Fitting a minibinder to L-2,4-diaminobutyric acid acetyltransferase

A tyrosine on a helix marks this site on L-2,4-diaminobutyric acid acetyltransferase, an enzyme from Alphaproteobacteria. Its ring offers a flat surface to lean on, its hydroxyl can make hydrogen bonds, and a 72-residue starting minibinder uses both. Every structure and binding outcome here comes from a computer prediction, and none is a laboratory measurement.

The target sequence: MQIEISKKAAPGPAMSGGVRFRKPTSEDGASVWRLIGELDALDDNSMYCNLLQCTHFADTCIVAERDDEVVGWVSAYLPPAKQGTLFVWQVAVAPKMRGRGLAKKMLKALLDREVCEDVSHIESTITRDNDASWGLFRSIASEFDGDLTERPHFRRDDHFDGEHATEYLCRIGPIETGDMASAA

The starting binder: SEEEVTEEELERLFDRAAERLGLSDEQRDEAMAHAREMAREFGGKFAVPMFIYAMALLGYPPGAYNVEELLR

Predicted starting complex, target first:
Amino acid sequence: MQIEISKKAAPGPAMSGGVRFRKPTSEDGASVWRLIGELDALDDNSMYCNLLQCTHFADTCIVAERDDEVVGWVSAYLPPAKQGTLFVWQVAVAPKMRGRGLAKKMLKALLDREVCEDVSHIESTITRDNDASWGLFRSIASEFDGDLTERPHFRRDDHFDGEHATEYLCRIGPIETGDMASAA
Amino acid sequence: SEEEVTEEELERLFDRAAERLGLSDEQRDEAMAHAREMAREFGGKFAVPMFIYAMALLGYPPGAYNVEELLR
Repeated sequence: MQIEISKKAAPGPAMSGGVRFRKPTSEDGASVWRLIGELDALDDNSMYCNLLQCTHFADTCIVAERDDEVVGWVSAYLPPAKQGTLFVWQVAVAPKMRGRGLAKKMLKALLDREVCEDVSHIESTITRDNDASWGLFRSIASEFDGDLTERPHFRRDDHFDGEHATEYLCRIGPIETGDMASAA
Repeated sequence: SEEEVTEEELERLFDRAAERLGLSDEQRDEAMAHAREMAREFGGKFAVPMFIYAMALLGYPPGAYNVEELLR
């Protein structure tokens, strides 16, 4: 099922076990917000945050859908100051969909989009104790044969001296995204 | 809503961020341009998340500063 033309070789519909991958629309904001809220471990977002990701940032976000239900979500953007980098804000998988590699499949489908043709690195900020996220990103690094590095990503929580943040910047790369290297 | 702000309130939030993070006038103007573009997609309404995402587009993603401190 192909509904648009792309400069990249357009993949057919991204289906996996009855799951479709697609760009979000403004109609997905509430469903995404509810999915994130059920998972507890992700940073809280207002519905406004998810609506903006589903509209302004839709080209770098992806929804996994089964039976008209949003069961997976990736939000990401392309930082202008870090060309070739896809920064991943959130990865959410409905509990009933766990154990199927859905998060990795969503990221692979996202990286295949024309907007990601020049991506060679994936970044995210991950708290030290978020074992599930670290496991996911290590698995991505292994599958794409990319190096994984991490460094402290300090965040001040108040006006006191900068305490060591529990978040780390995870950076994976270089990776191959289907032969098309970054154009100069 | 609770997160809705005026354009002027959002500009003041960027001014506080610029003081805290050392943003140039050009960076501040760029961030506000991003926020206006987002507001256009939201029927002309401004909201606090537009500050967050405009800052991310400048290279200050969530976690690079404390949003709650700037809102106080």

That tyrosine is the target's Y48, and the binder meets it with S1, E3, E4, F42, A47 and P49. Nearby, the binder's second helix lies against the target's L52, H56 and F57, while its third helix reaches across to Y77 and W89 on the target's strands. Each trial makes one or more substitutions in the baseline, meaning the best design so far.

Trial 1. Given F42→N and G63→Y, the model expects essentially unaltered binding. The binder's F42, on a loop, rests against the target's Y48, L51 and L52, and the smaller, polar asparagine keeps no lasting contact. G63 only grazes the target around H153, but Y63 settles against Q53, A76, Y77 and W89 and hydrogen bonds to the backbone of A76. The binder also sits in a different pose, so this may be a trade of one aromatic anchor for another. The baseline stays.

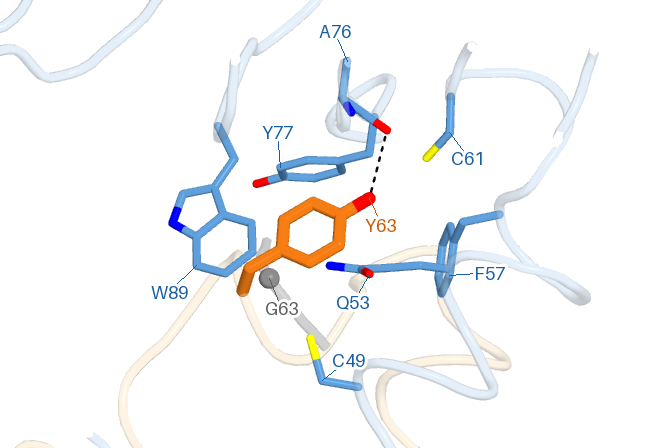
G63→Y near the target's Q53, A76, Y77 and W89, with the old binder laid onto the new pose, the old residue gray, the new one orange and the target's residues blue. Here and below, any dashes link polar atoms that lie close in one sampled model; the description keeps to bonds found in a majority of the models.

Trial 2. Computed for P49→L, G63→Y and E69→N: much weaker binding. The model cannot place this variant with confidence, so there are no new contacts to read. The binder's P49, in its third helix, lies against the target's Y48 and C49, whereas G63 and E69 hardly reach the target. Replacing a compact, rigid proline could disturb that fit, but the three substitutions cannot be separated, and none is kept.

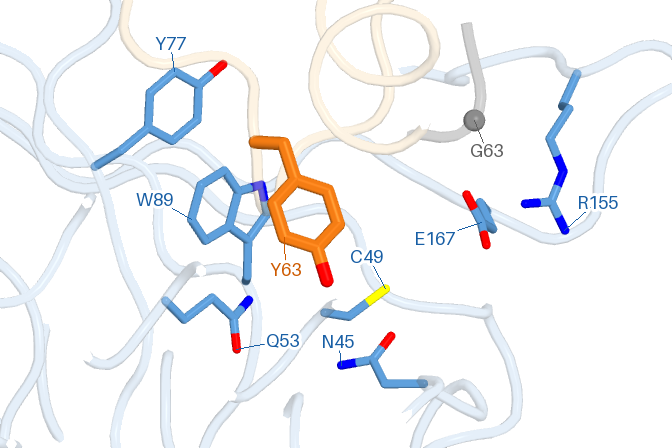
G63→Y, laid onto the earlier design's pose, near the target's Q53, Y77, W89 and R155.

Trial 3. The predicted effect of M50→L, L57→F and A64→L is reduced engagement with the target. On the binder's third helix, M50 touches the target's L52, and L57 fits among F57, Y77 and P80. A64, on a loop, brushes H153. The variant has no reliable placement. All three replacements are hydrophobic, so shape or bulk is a plausible problem, though we cannot say at which position. The baseline holds.

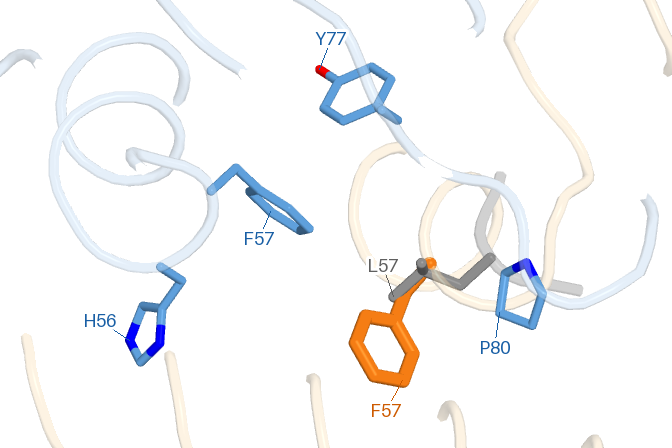
L57→F beside the target's H56, F57, Y77 and P80.

Trial 4. Here is the model's call for N66→S: binding is sharply down. The binder's N66 sits on a loop, just skimming the target's D157 and D158, yet with serine there the binder has no convincing pose. So faint a contact does not explain the drop. Asparagine often steadies a turn, and it may do that here. N66 stays.

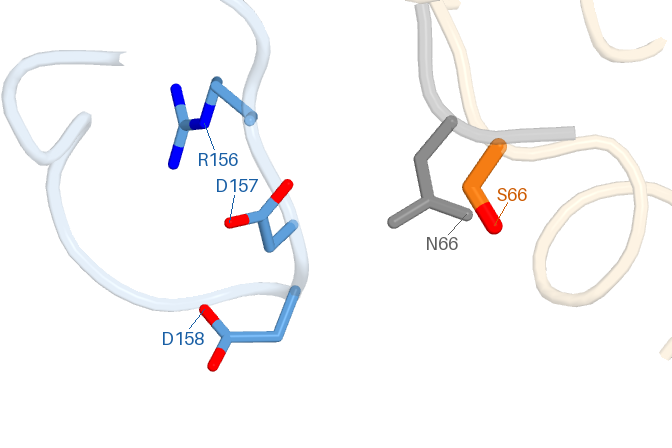
N66→S, laid onto the earlier design's pose, near the target's R156, D157 and D158.

Trial 5. Given E3→D, the model expects improved binding. Both side chains, on the binder's opening loop, hydrogen bond to the target's S46 and lean on Y48. Aspartate offers the same acidic group on a shorter chain, which may cost less flexibility to hold in place. Elsewhere, the backbone of the binder's G63 gains a hydrogen bond to the target's H153. D3 joins the baseline.

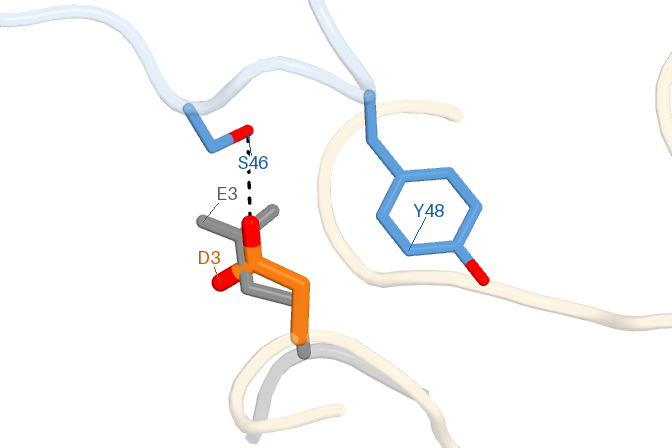
E3→D beside the target's S46 and Y48.

Trial 6. Computed for L71→R: far weaker binding. L71, in the binder's fourth helix, has no persistent contact with the target, and the arginine variant cannot be placed with any certainty. The contacts offer no explanation, and the substitution is set aside.

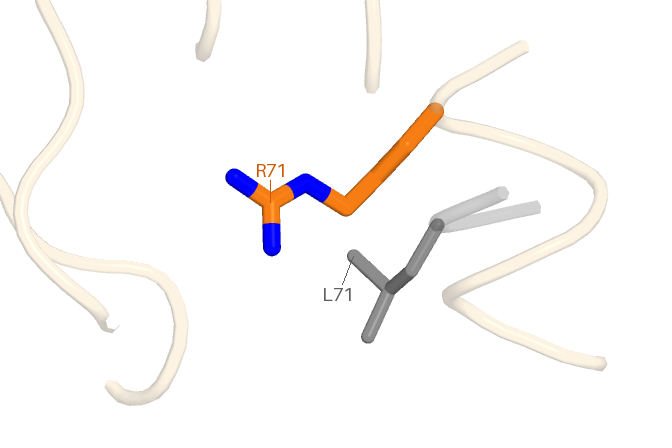
L71→R, with no target residue close enough to be drawn.

Trial 7. With E41→D, A47→V and A64→V, predicted engagement improves on the baseline. On the binder's second helix, D41 keeps glutamate's packing and hydrogen bond with the target's H56, but gives up the bond to that residue's backbone. V47 rests on the target's Y48 as alanine does. Position 64 exchanges a backbone hydrogen bond with the target's R156 for packing against H153. Meanwhile, the binder's I52 and P62 reach the target's W89, its E37 leaves H56, and its Y53 leaves C49 and L52. This suggests a small shift toward the tryptophan, whose broad ring suits nonpolar neighbors. All three substitutions carry forward as a group.

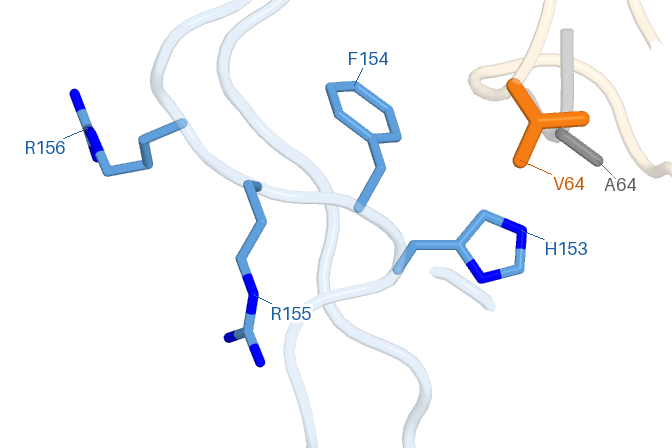
A64→V near the target's H153, F154, R155 and R156.

Trial 8. The model's call for F42→M is that binding goes up. The binder's methionine keeps phenylalanine's contacts with the target's L51 and L52 but lets go of Y48. A flexible hydrophobic chain may settle well against the leucines in this version of the binder, although the contacts alone do not account for the gain. M42 enters the baseline.

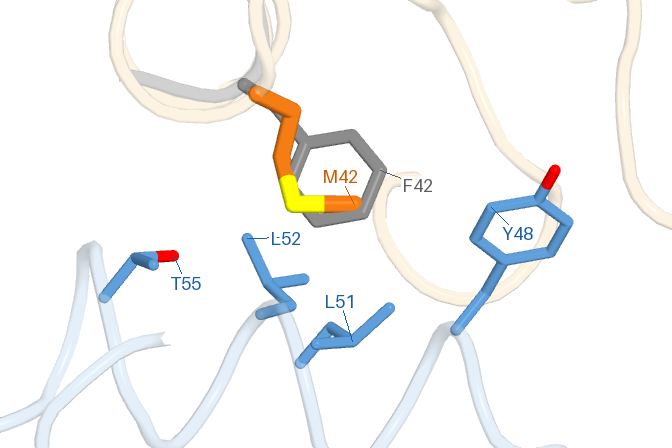
F42→M beside the target's Y48, L51, L52 and T55.

Trial 9. Given D41→E and L71→R, the model expects greatly diminished binding. The binder's D41 touches and hydrogen bonds to the target's H56, while its L71 stays clear of the interface. With both replaced, no dependable pose emerges. This trial cannot divide the loss between the longer acid and the new positive charge, and the baseline is unchanged.

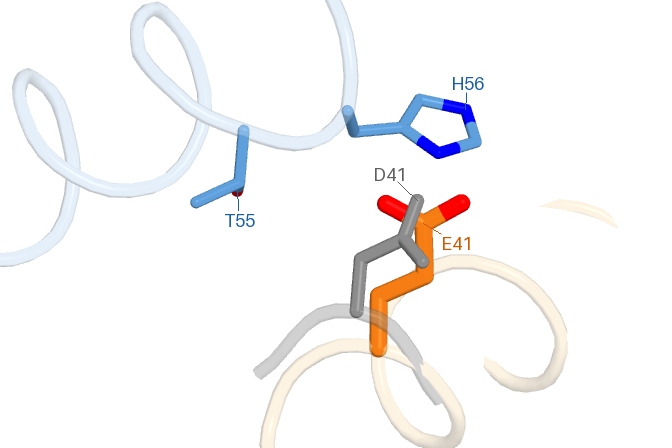
D41→E beside the target's T55 and H56.

Trial 10. Computed for D41→E alone: much weaker binding. Glutamate still touches and hydrogen bonds to the target's H56, so the visible differences lie elsewhere. The binder's E37, M42 and Y53 pick up the target's H56, Y48 and C49, respectively. However, its I52 loses W89, and its V64 loses both packing and a backbone hydrogen bond with R156. Much of this reverses the shift in trial 7, suggesting that one extra methylene at position 41 changes how the whole binder is seated. D41 stays.

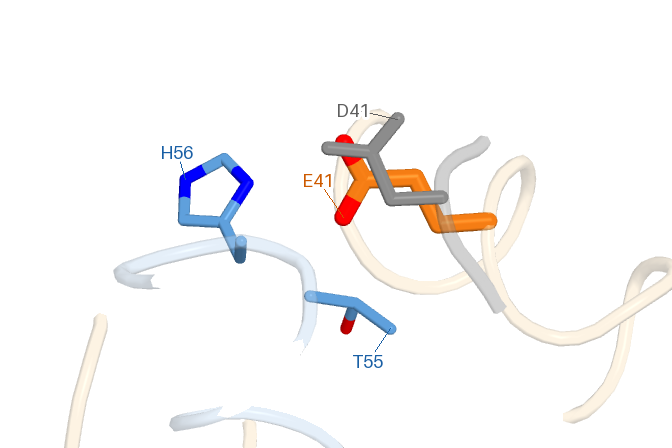
D41→E on its own, next to the target's T55 and H56.

Trial 11. The predicted effect of V64→S and L71→R is better engagement than the baseline. The binder's V64 packs against the target's R156 and makes a backbone hydrogen bond with it, whereas the small, polar S64 only grazes H153, F154 and R155. R71, like leucine, makes no lasting contact. Farther off, the binder's E4 gains a hydrogen bond to the target's Y48, and its Y53 gains packing on Y77. Serine may give the loop room to settle, but neither substitution can take sole credit. Set beside trial 6, this suggests that the effect of R71 depends on the rest of the binder. Both are kept.

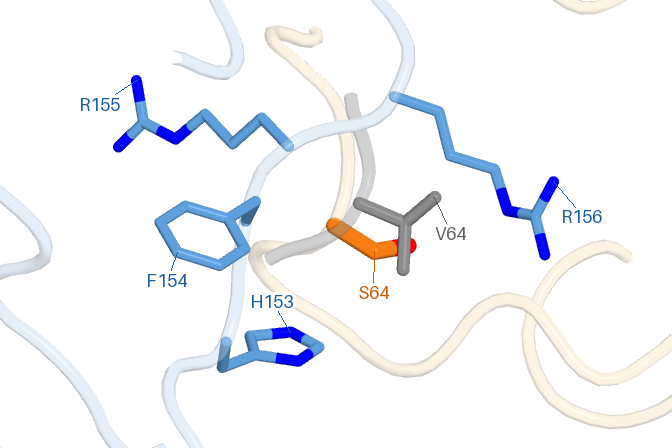
V64→S near the target's H153, F154, R155 and R156.

Trial 12. Here is the model's call for E37→D and M42→F: binding is up. Either acid at position 37, on the binder's second helix, scarcely reaches the target's H56. F42 restores contact with the target's Y48 while holding on to L51 and L52. The binder's K45 comes off Y48, and its P61 gains contact with H153. Since trial 8 favors methionine at 42, either D37 supplies the gain or the preference at 42 changes with its surroundings. Both substitutions go into the baseline.

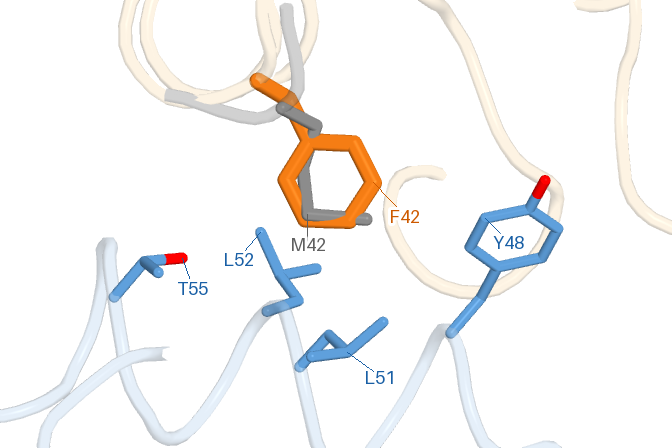
M42→F beside the target's Y48, L51, L52 and T55.

Trial 13. Given P49→I, P62→L and N66→I, the model expects severely diminished binding. The binder's P49 rests on the target's Y48 and C49, its P62 rests on W89, and its N66 makes no regular contact. The variant has no trustworthy pose. Prolines both restrain the backbone and sit well against aromatic rings, so losing them may cost twice over. Yet trial 4 shows that changing N66 can be costly by itself. The baseline stands.

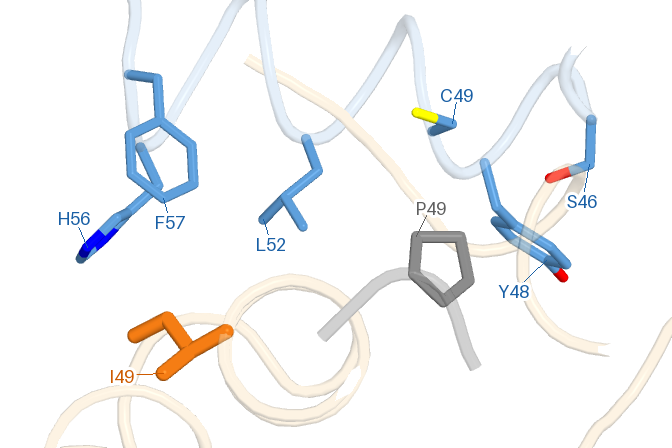
P49→I, laid onto the earlier design's pose, near the target's Y48, C49 and L52.

Trial 14. Computed for M50→F, Y53→I and G63→W: far weaker binding. The binder's Y53 is central, touching the target's L52, Q53, F57, Y77 and W89 and hydrogen bonding to Q53. M50 lies against the target's L52, and G63 just brushes E167. The model cannot settle on where the variant binds. Isoleucine has neither tyrosine's reach nor its hydroxyl, making it a natural suspect, though the two new rings could also crowd the interface. None carries forward.

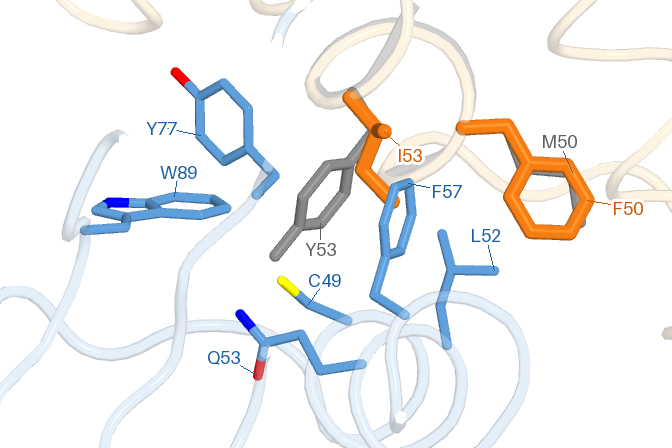
Y53→I and M50→F, laid onto the earlier design's pose, among the target's L52, Q53, F57, Y77 and W89.

Trial 15. With M38→L and A56→E, predicted engagement falls far below the baseline. M38, on the binder's second helix, nestles among the target's L52, H56 and F57, while A56, on the third, sits against Y77. The variant's placement is uncertain. Branched leucine may fit poorly where methionine can bend, or glutamate may press a charge against an aromatic ring. The baseline is retained.

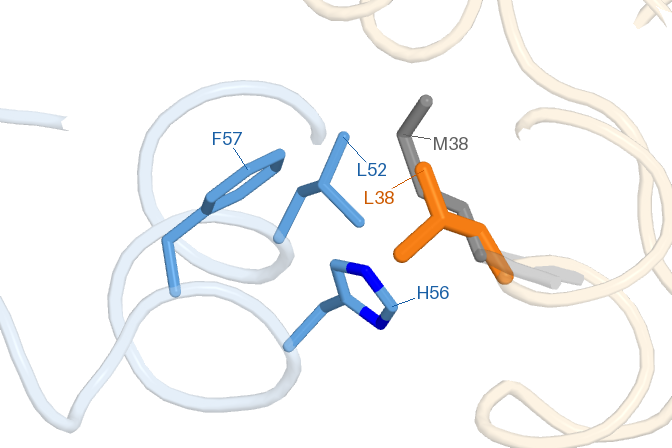
M38→L, laid onto the earlier design's pose, beside the target's L52, H56 and F57.

The best design overall is the one from trial 12. It is predicted to bind far better than the start, with a confidently modelled interface in which its S64 hydrogen bonds to the target's H153. It differs from the start by E3→D, E37→D, E41→D, A47→V, A64→S and L71→R.

Its sequence: SEDEVTEEELERLFDRAAERLGLSDEQRDEAMAHARDMARDFGGKFVVPMFIYAMALLGYPPGSYNVEELRR

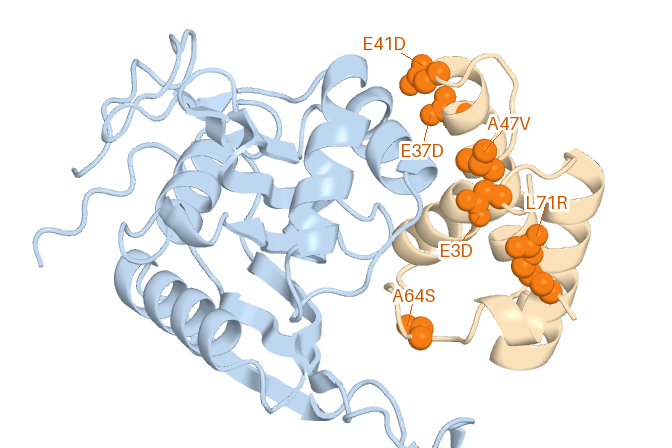
The whole final complex, with the target pale blue, the binder pale orange and the side chains that differ from the start shown as orange spheres.

For this target, the predictions favor a hydrophobic center with short polar side chains at its edges. The clearest preferences, each tested alone, are for aspartate over glutamate at binder position 3, by the target's S46 and Y48, and at position 41, against H56. Binder position 42 suits a hydrophobic residue, phenylalanine or methionine depending on context, to cover the target's L51 and L52, while V47 and P49 lie against Y48.

In the center, the favored design keeps Y53, whose ring and hydroxyl serve the target's aromatic cluster and Q53. Around it, the binder's M38, M50, I52, A56, L57 and P62 supply nonpolar surface for the target's L52, F57, Y77, P80 and W89. Its P61 and small, polar S64 meet the target's H153.

The predictions argue against lengthening D41 or changing N66 to serine, even though N66 makes little contact. They also disfavor the combinations that replace the prolines at 49 and 62, remove Y53, reshape M38 or M50, or add bulk or charge at 56 and 57, although those trials do not reveal which substitution is responsible.